Mutations in a minibinder against a Piscirickettsiaceae thioredoxin domain-containing protein

The target was a thioredoxin domain-containing protein from Piscirickettsiaceae, possibly a single domain of the full protein. Its site combined a loop near the N-terminus, a histidine-bearing loop in the middle of the chain, and neighboring strands and loops, offering nonpolar surface interspersed with polar groups. The binder was a 63-residue minibinder with a short N-terminal loop and three helices. All structures and binding outcomes described here were predicted, and none was measured.

Target sequence: MLALSWLWLLPALMSWLNPAYGIRLDKPAPAFTLLSTQGQPHSLSQHEGRFVLLYFGYIHCDEVCHNQVGVMFNLNHQKPDNLPIDFLFVTMDPKRDTAETLRRYFEQFGDNFHALTARSVKATQALANRYHAPFSHEPKASVDNKEDYEVTHPGFLYVIDPQGKLRYLYPNQHLRYDKILQDIARLQSAKG

Starting binder sequence: QFSFSKEELKKLVRFFVEDIKYDGGTEKSLKQAKKDIRLIFKYADGGNYEEAERLFAEALRRQ

Predicted complex (target, then binder):
Amino acid sequence: MLALSWLWLLPALMSWLNPAYGIRLDKPAPAFTLLSTQGQPHSLSQHEGRFVLLYFGYIHCDEVCHNQVGVMFNLNHQKPDNLPIDFLFVTMDPKRDTAETLRRYFEQFGDNFHALTARSVKATQALANRYHAPFSHEPKASVDNKEDYEVTHPGFLYVIDPQGKLRYLYPNQHLRYDKILQDIARLQSAKG
Amino acid sequence: QFSFSKEELKKLVRFFVEDIKYDGGTEKSLKQAKKDIRLIFKYADGGNYEEAERLFAEALRRQ
């Protein structure tokens, strides 16, 4: 009896001895419907049954600010074929990250990558705030064109499970895709 | 809309510190991070988790 009890406790013990890389969450993911680069409605709920990596970002920049997108790209290339993951990139810069720009940028990422836009910056900010990922557009001090601005944001990456629950948050700029993949695979093995 | 628990917020702060160290944080940036952390937990210990979350988001944006 005690030996059988210990076997059922081993997964919990291993969890404590090998902690998750991300911040564990157990919260409903805020629902949304956005627009794809093809102009079609795209809801979070259509991904039920699959894992989702959700990132608020932008691609219009002069520097290497694409590290998190690279993390998602590498994760997709390294994941097991039996781990169903979709990637949602929500632009925080819908004026400059046009549907065409996003389509070209994500062209070679695969069918499970979805670049999404809201109808306005304000609508994007409202959604980002529900995910605790606030952002702002800051004019560049050396330029008098208000369309030449920078986006400031906390850079949060979320894992949503097949039941639509937030399970992990990765708040930092320097993420390791192999560690994120281990976190997701752990959820699949634990069945939730 | 969801809110972070105190334990979740502690882990967020851990990641924040790890990022500063990974980027080779300066003495000034580490000192600022320590001030930010102290203020964040002042509000969290007082039960104002919304303000603690807002302050953490602001600290992240300064990076």

Each design was made from, and compared with, the best design so far, termed the incumbent. Mutations always refer to the binder.

1. With R14->H, in helix 1, the modelled interface improved. Neither the arginine nor the histidine made a steady contact with the target, and elsewhere binder D19 lost its hydrogen bond to target N172. The contacts therefore did not explain the gain. This design became the incumbent.

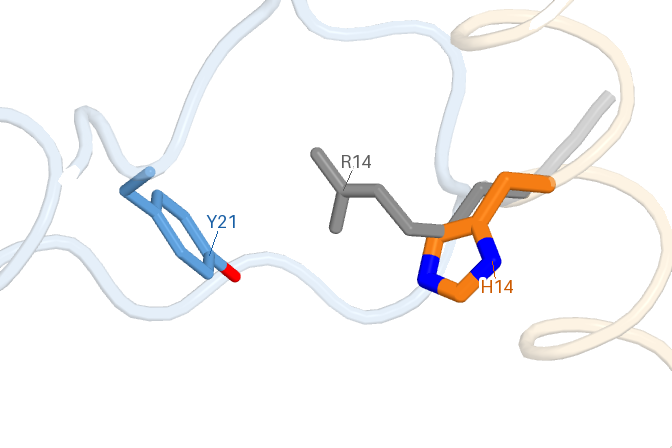
R14->H near target Y21, with the old side chain in gray, the new one in orange and target residues in blue. Only one of the repeated predictions is pictured each time, with dashes for its possible hydrogen bonds; the description keeps to bonds found in a majority of the models.

2. S3->L + E8->L was predicted to be severely damaging, and the binder could no longer be placed reliably. In the incumbent, S3 of the N-terminal loop made a backbone hydrogen bond to target K27, while E8 of helix 1 formed a salt bridge with that lysine and lay against target I23 and L25. Leucine cannot supply the charge, a plausible cause, although the two mutations could not be separated. Both were discarded.

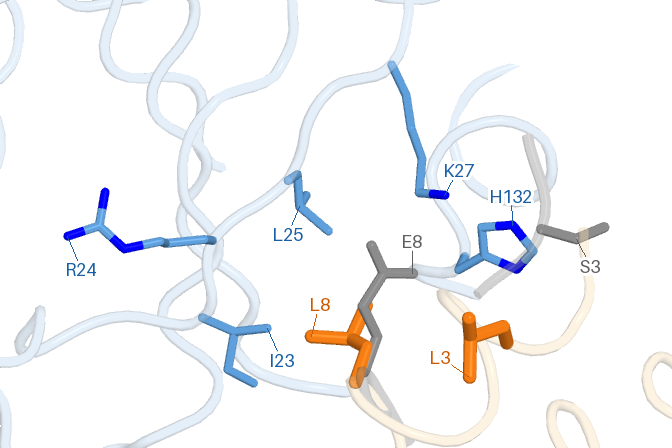
S3->L + E8->L, overlaid on the incumbent's pose, with target I23, L25, K27 and H132.

3. Computed binding went down sharply with F2->I, in the N-terminal loop. The phenylalanine had nestled among target K27, P30, Y131, H132, Y158 and L166, with a backbone hydrogen bond to H132. The variant yielded no dependable pose, so its contacts could not be read. In this background, the binder may have relied on the reach of the ring to hold its position. F2 was retained.

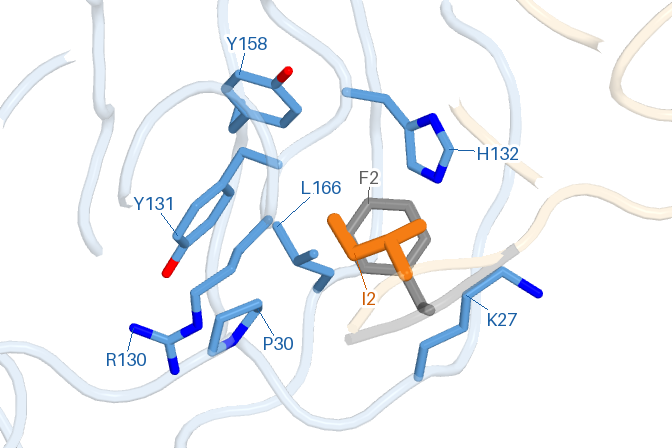
F2->I among target K27, P30, Y131, H132, Y158 and L166.

4. Q1->S + E53->A was predicted to be highly advantageous. Q1 had only grazed target R130, and serine made no steady contact. In helix 3, E53 had hydrogen-bonded to target H132, whereas alanine rested on target P134 and F135. The binder shifted, bringing its F16 onto target F156 and its F41 onto H132 and F156. It also gave up the contacts of F2, F4 and L12 with target Y158, L25 and L169, respectively. A small nonpolar side chain may have let helix 3 settle closer, but neither mutation was tested alone. Both were carried forward in the new incumbent.

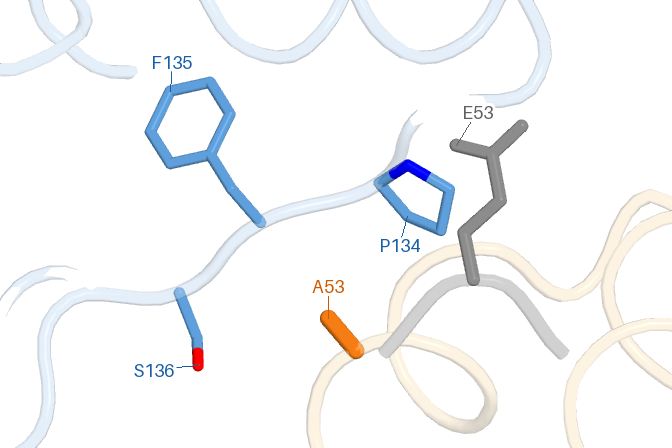
Q1->S + E53->A, viewed at position 53 beside target P134, F135 and S136, with the old binder overlaid on the new pose.

5. The modelled interface deteriorated greatly with F2->D + A44->L. Aspartate only brushed target K27 and H132, lacking the phenylalanine's packing on Y131 and L166 and its backbone hydrogen bond. In helix 2, A44 had touched target H132, whereas leucine met P134. The links from binder S3 and E8 to target K27 also disappeared. A charge in a largely nonpolar pocket was a likely cause, though the added bulk at position 44 may have contributed. Neither mutation was kept.

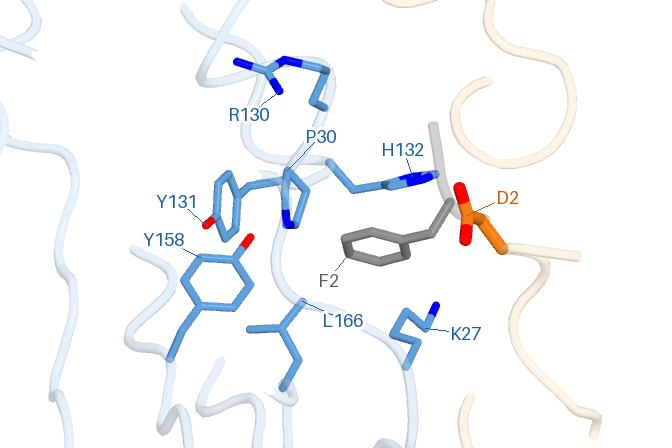
The F2->D mutation of this design, with target K27, Y131, H132 and L166.

6. F4->Y, in the N-terminal loop, was predicted to be strongly deleterious. The phenylalanine had lain against target H132, F156 and L169. Tyrosine kept H132 but exchanged the other two for L25, and in the shifted pose binder L12 left target F156 and P171. The added hydroxyl was probably hard to accommodate against this hydrophobic patch. The incumbent stood.

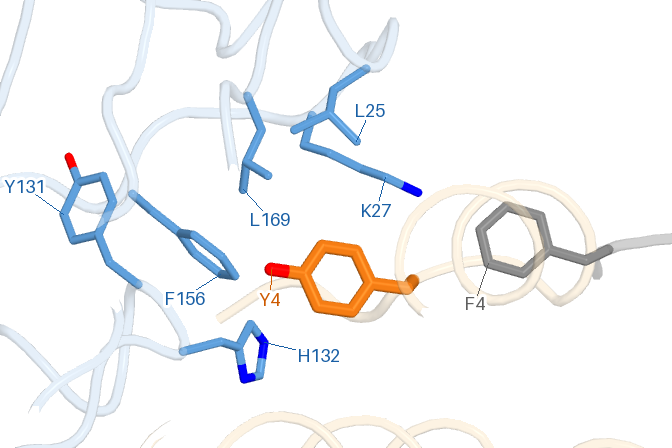
F4->Y with target L25, H132, F156 and L169, the old binder overlaid on the new pose.

7. Y49->V, in helix 3, sent computed binding down steeply. The tyrosine had packed against target N129, H132 and P134 and formed hydrogen bonds to H132 and the N129 backbone. Valine, short and without a hydroxyl, made no steady contact. The binder moved, and its F16 and F41 came away from target F156, suggesting that Y49 helped fix the orientation of the whole bundle. The tyrosine was retained.

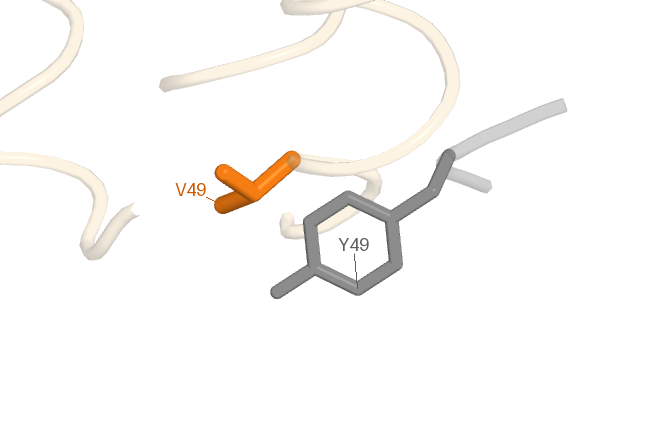
Y49->V, with the old binder overlaid on the new pose and no target residue close enough to be drawn.

8. F41->H, in helix 2, was predicted to be damaging. The phenylalanine had spanned target H132 and F156, but histidine held neither steadily. Binder A44 and D45 also lost their contacts with H132, and Y49 its hydrogen bond to the target N129 backbone. The smaller, more polar ring apparently filled this space less well, loosening its neighbors. The mutation was dropped.

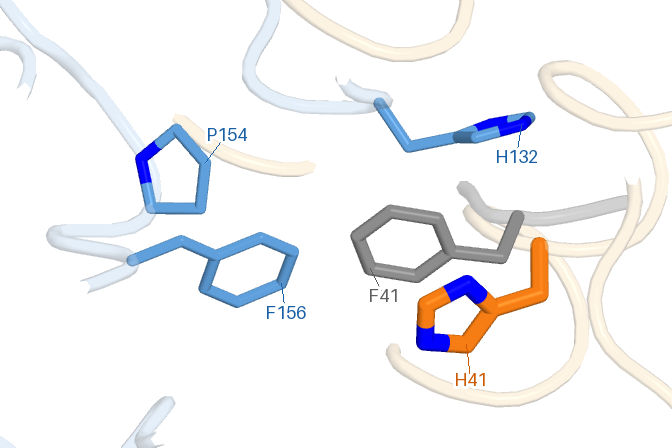
F41->H beside target H132, P154 and F156.

9. A large fall in computed binding followed E8->M, which left no trustworthy pose. Methionine could in principle cover target I23 and L25 as the glutamate had, but it could not form the salt bridge with K27. Together with design 2, this suggested that a hydrophobic side chain was no substitute for the negative charge. E8 stayed.

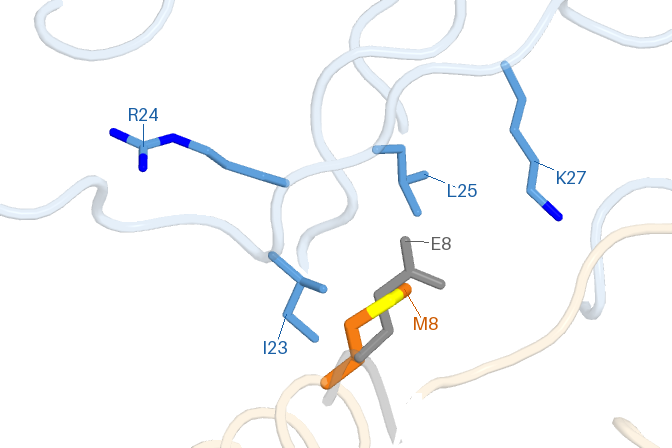
E8->M with target I23, R24, L25 and K27.

10. With F56->H, in helix 3, the modelled interface deteriorated. Both rings lay against target H153 and P154, and the variant even gained a hydrogen bond from binder D19 to target N172 and a contact from binder F15 to target G22. The contacts thus offered no clear explanation, although a more polar ring may pack less favorably on proline. The incumbent was unchanged.

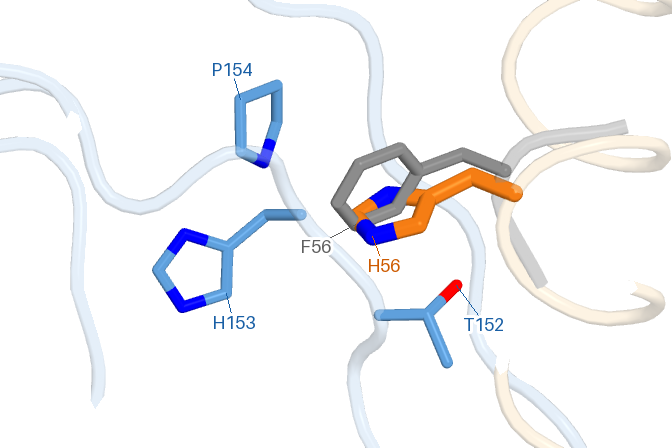
F56->H beside target T152, H153 and P154.

11. F2->K + L60->A was predicted to be highly deleterious, and no reliable binding pose emerged. F2 had occupied the pocket formed by target K27, Y131, H132 and L166, and L60 of helix 3 had rested on target T152. Lysine would bring a positive charge close to K27, while alanine would remove packing at the other end of the binder. Either could have contributed, and both were rejected.

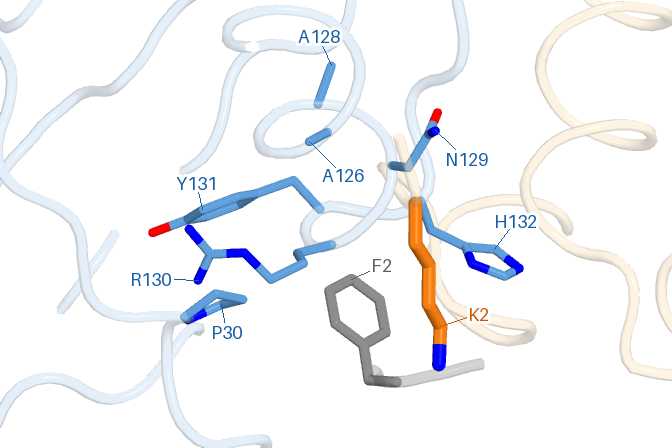
The F2->K mutation of this design, overlaid on the incumbent's pose, near target P30, R130, Y131 and H132.

12. F2->I, now made on the incumbent from design 4, was predicted to be beneficial. Isoleucine preserved the packing on target K27, Y131, H132 and L166 and the backbone hydrogen bond to H132. It added a contact with P30 and a backbone-to-backbone hydrogen bond with R130. The reversal from design 3 indicated a dependence on background. Once Q1->S + E53->A had shifted the binder, the ring no longer reached target Y158, and a compact branched side chain may have suited the new position better. This design became the incumbent.

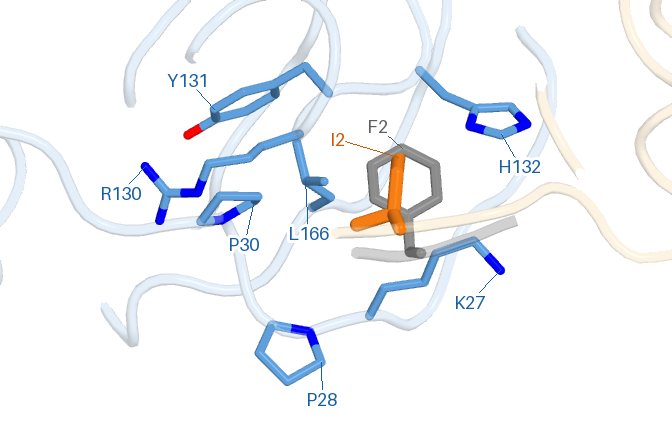
F2->I among target K27, P30, R130, Y131, H132 and L166.

13. Computed binding went down with L60->A alone. The leucine had rested on target T152, whereas alanine met F156 in a shifted pose. Binder F4 and L12 lost their hold on F156, and E8 left target I23. The larger side chain probably propped helix 3 in an orientation that served these other contacts. L60 was retained.

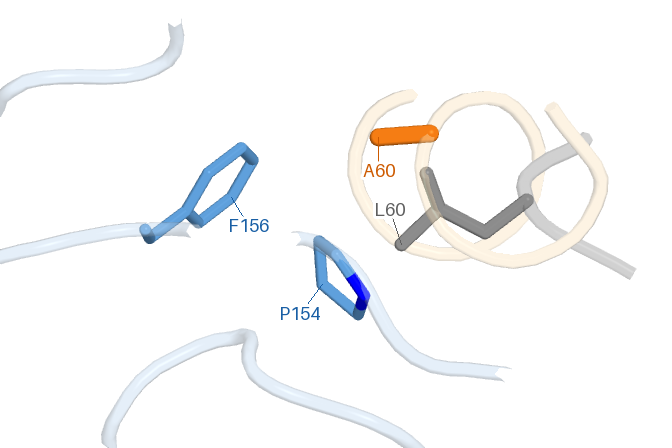
L60->A near target P154 and F156, with the old binder overlaid on the new pose.

14. A57->D, in helix 3, was predicted to be very damaging. The alanine had sat against target E138 and T152. In a rearranged pose, aspartate instead hydrogen-bonded to target H132 and touched P134, while binder F4 and F16 separated from target F156. Repulsion from E138 or simple crowding may have displaced the helix, and the new hydrogen bond evidently did not compensate. The mutation was not kept.

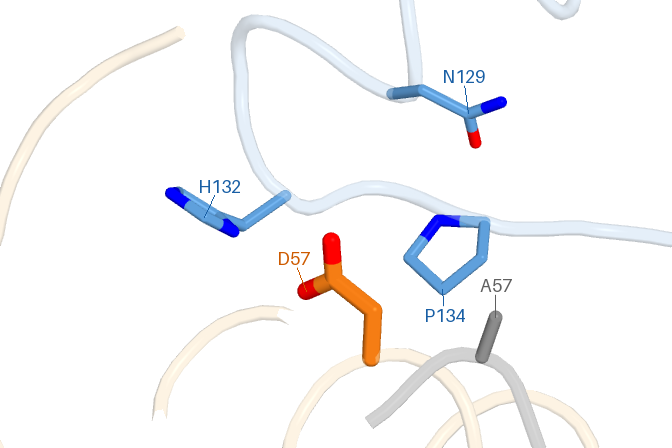
A57->D with target N129, H132 and P134, the old binder overlaid on the new pose.

15. K11->Q, in helix 1, was predicted to be neutral. Lysine and glutamine both leaned on target I23, suggesting that the aliphatic part of the side chain mattered more than its charge. The incumbent remained in place.

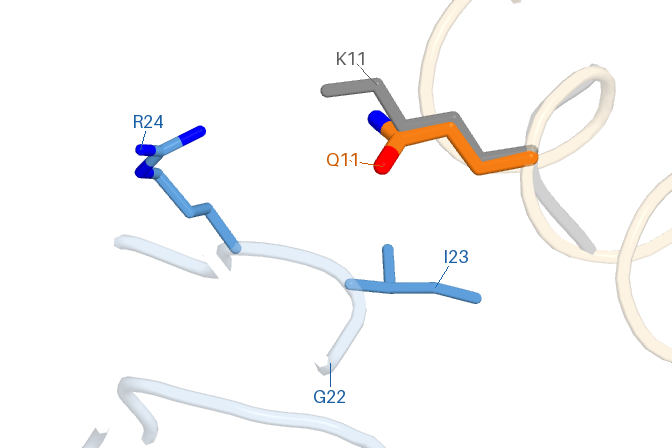
K11->Q beside target G22, I23 and R24.

The best overall was design 12, carrying Q1->S + F2->I + R14->H + E53->A. Its predicted binding was far better than that of the starting design, and its interface was modelled with confidence.

Final binder sequence: SISFSKEELKKLVHFFVEDIKYDGGTEKSLKQAKKDIRLIFKYADGGNYEEAARLFAEALRRQ

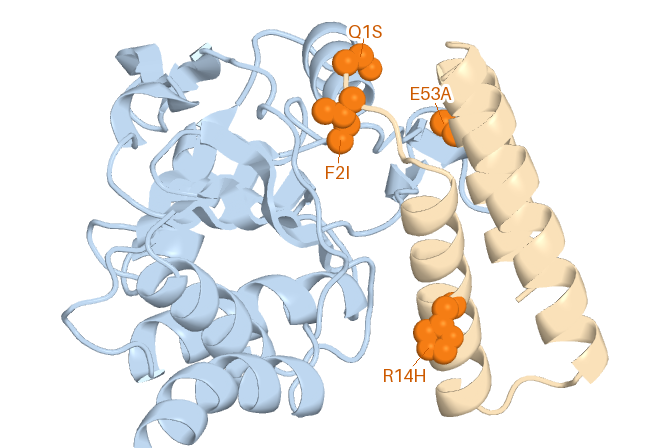
The final complex, with the target in pale blue, the binder in pale orange and side chains that differ from the start as orange spheres.

For this target, the predictions favored a binder that surrounded target H132 and covered the hydrophobic surface at F156. Phenylalanines at binder positions 4 and 41 touched both residues, supported at F156 by binder L12 and F16, which were not varied. Position 2 called for a nonpolar side chain, with isoleucine preferred only in the later pose. The favored polar anchors were glutamate at position 8, paired with target K27, and tyrosine at 49, bonded to target N129 and H132. Along helix 3, the models preferred phenylalanine at 56, leucine at 60 and alanine at 57, as well as alanine at 53 when introduced with serine at 1. Position 11 accepted lysine or glutamine, and histidine at 14 was favored for reasons the contacts did not reveal. The predictions argued against more polar rings at 4, 41 and 56, removal of the charge at 8, shortening of 49 or 60, aspartate at 57 and, on the evidence of double mutants only, a charge at 2.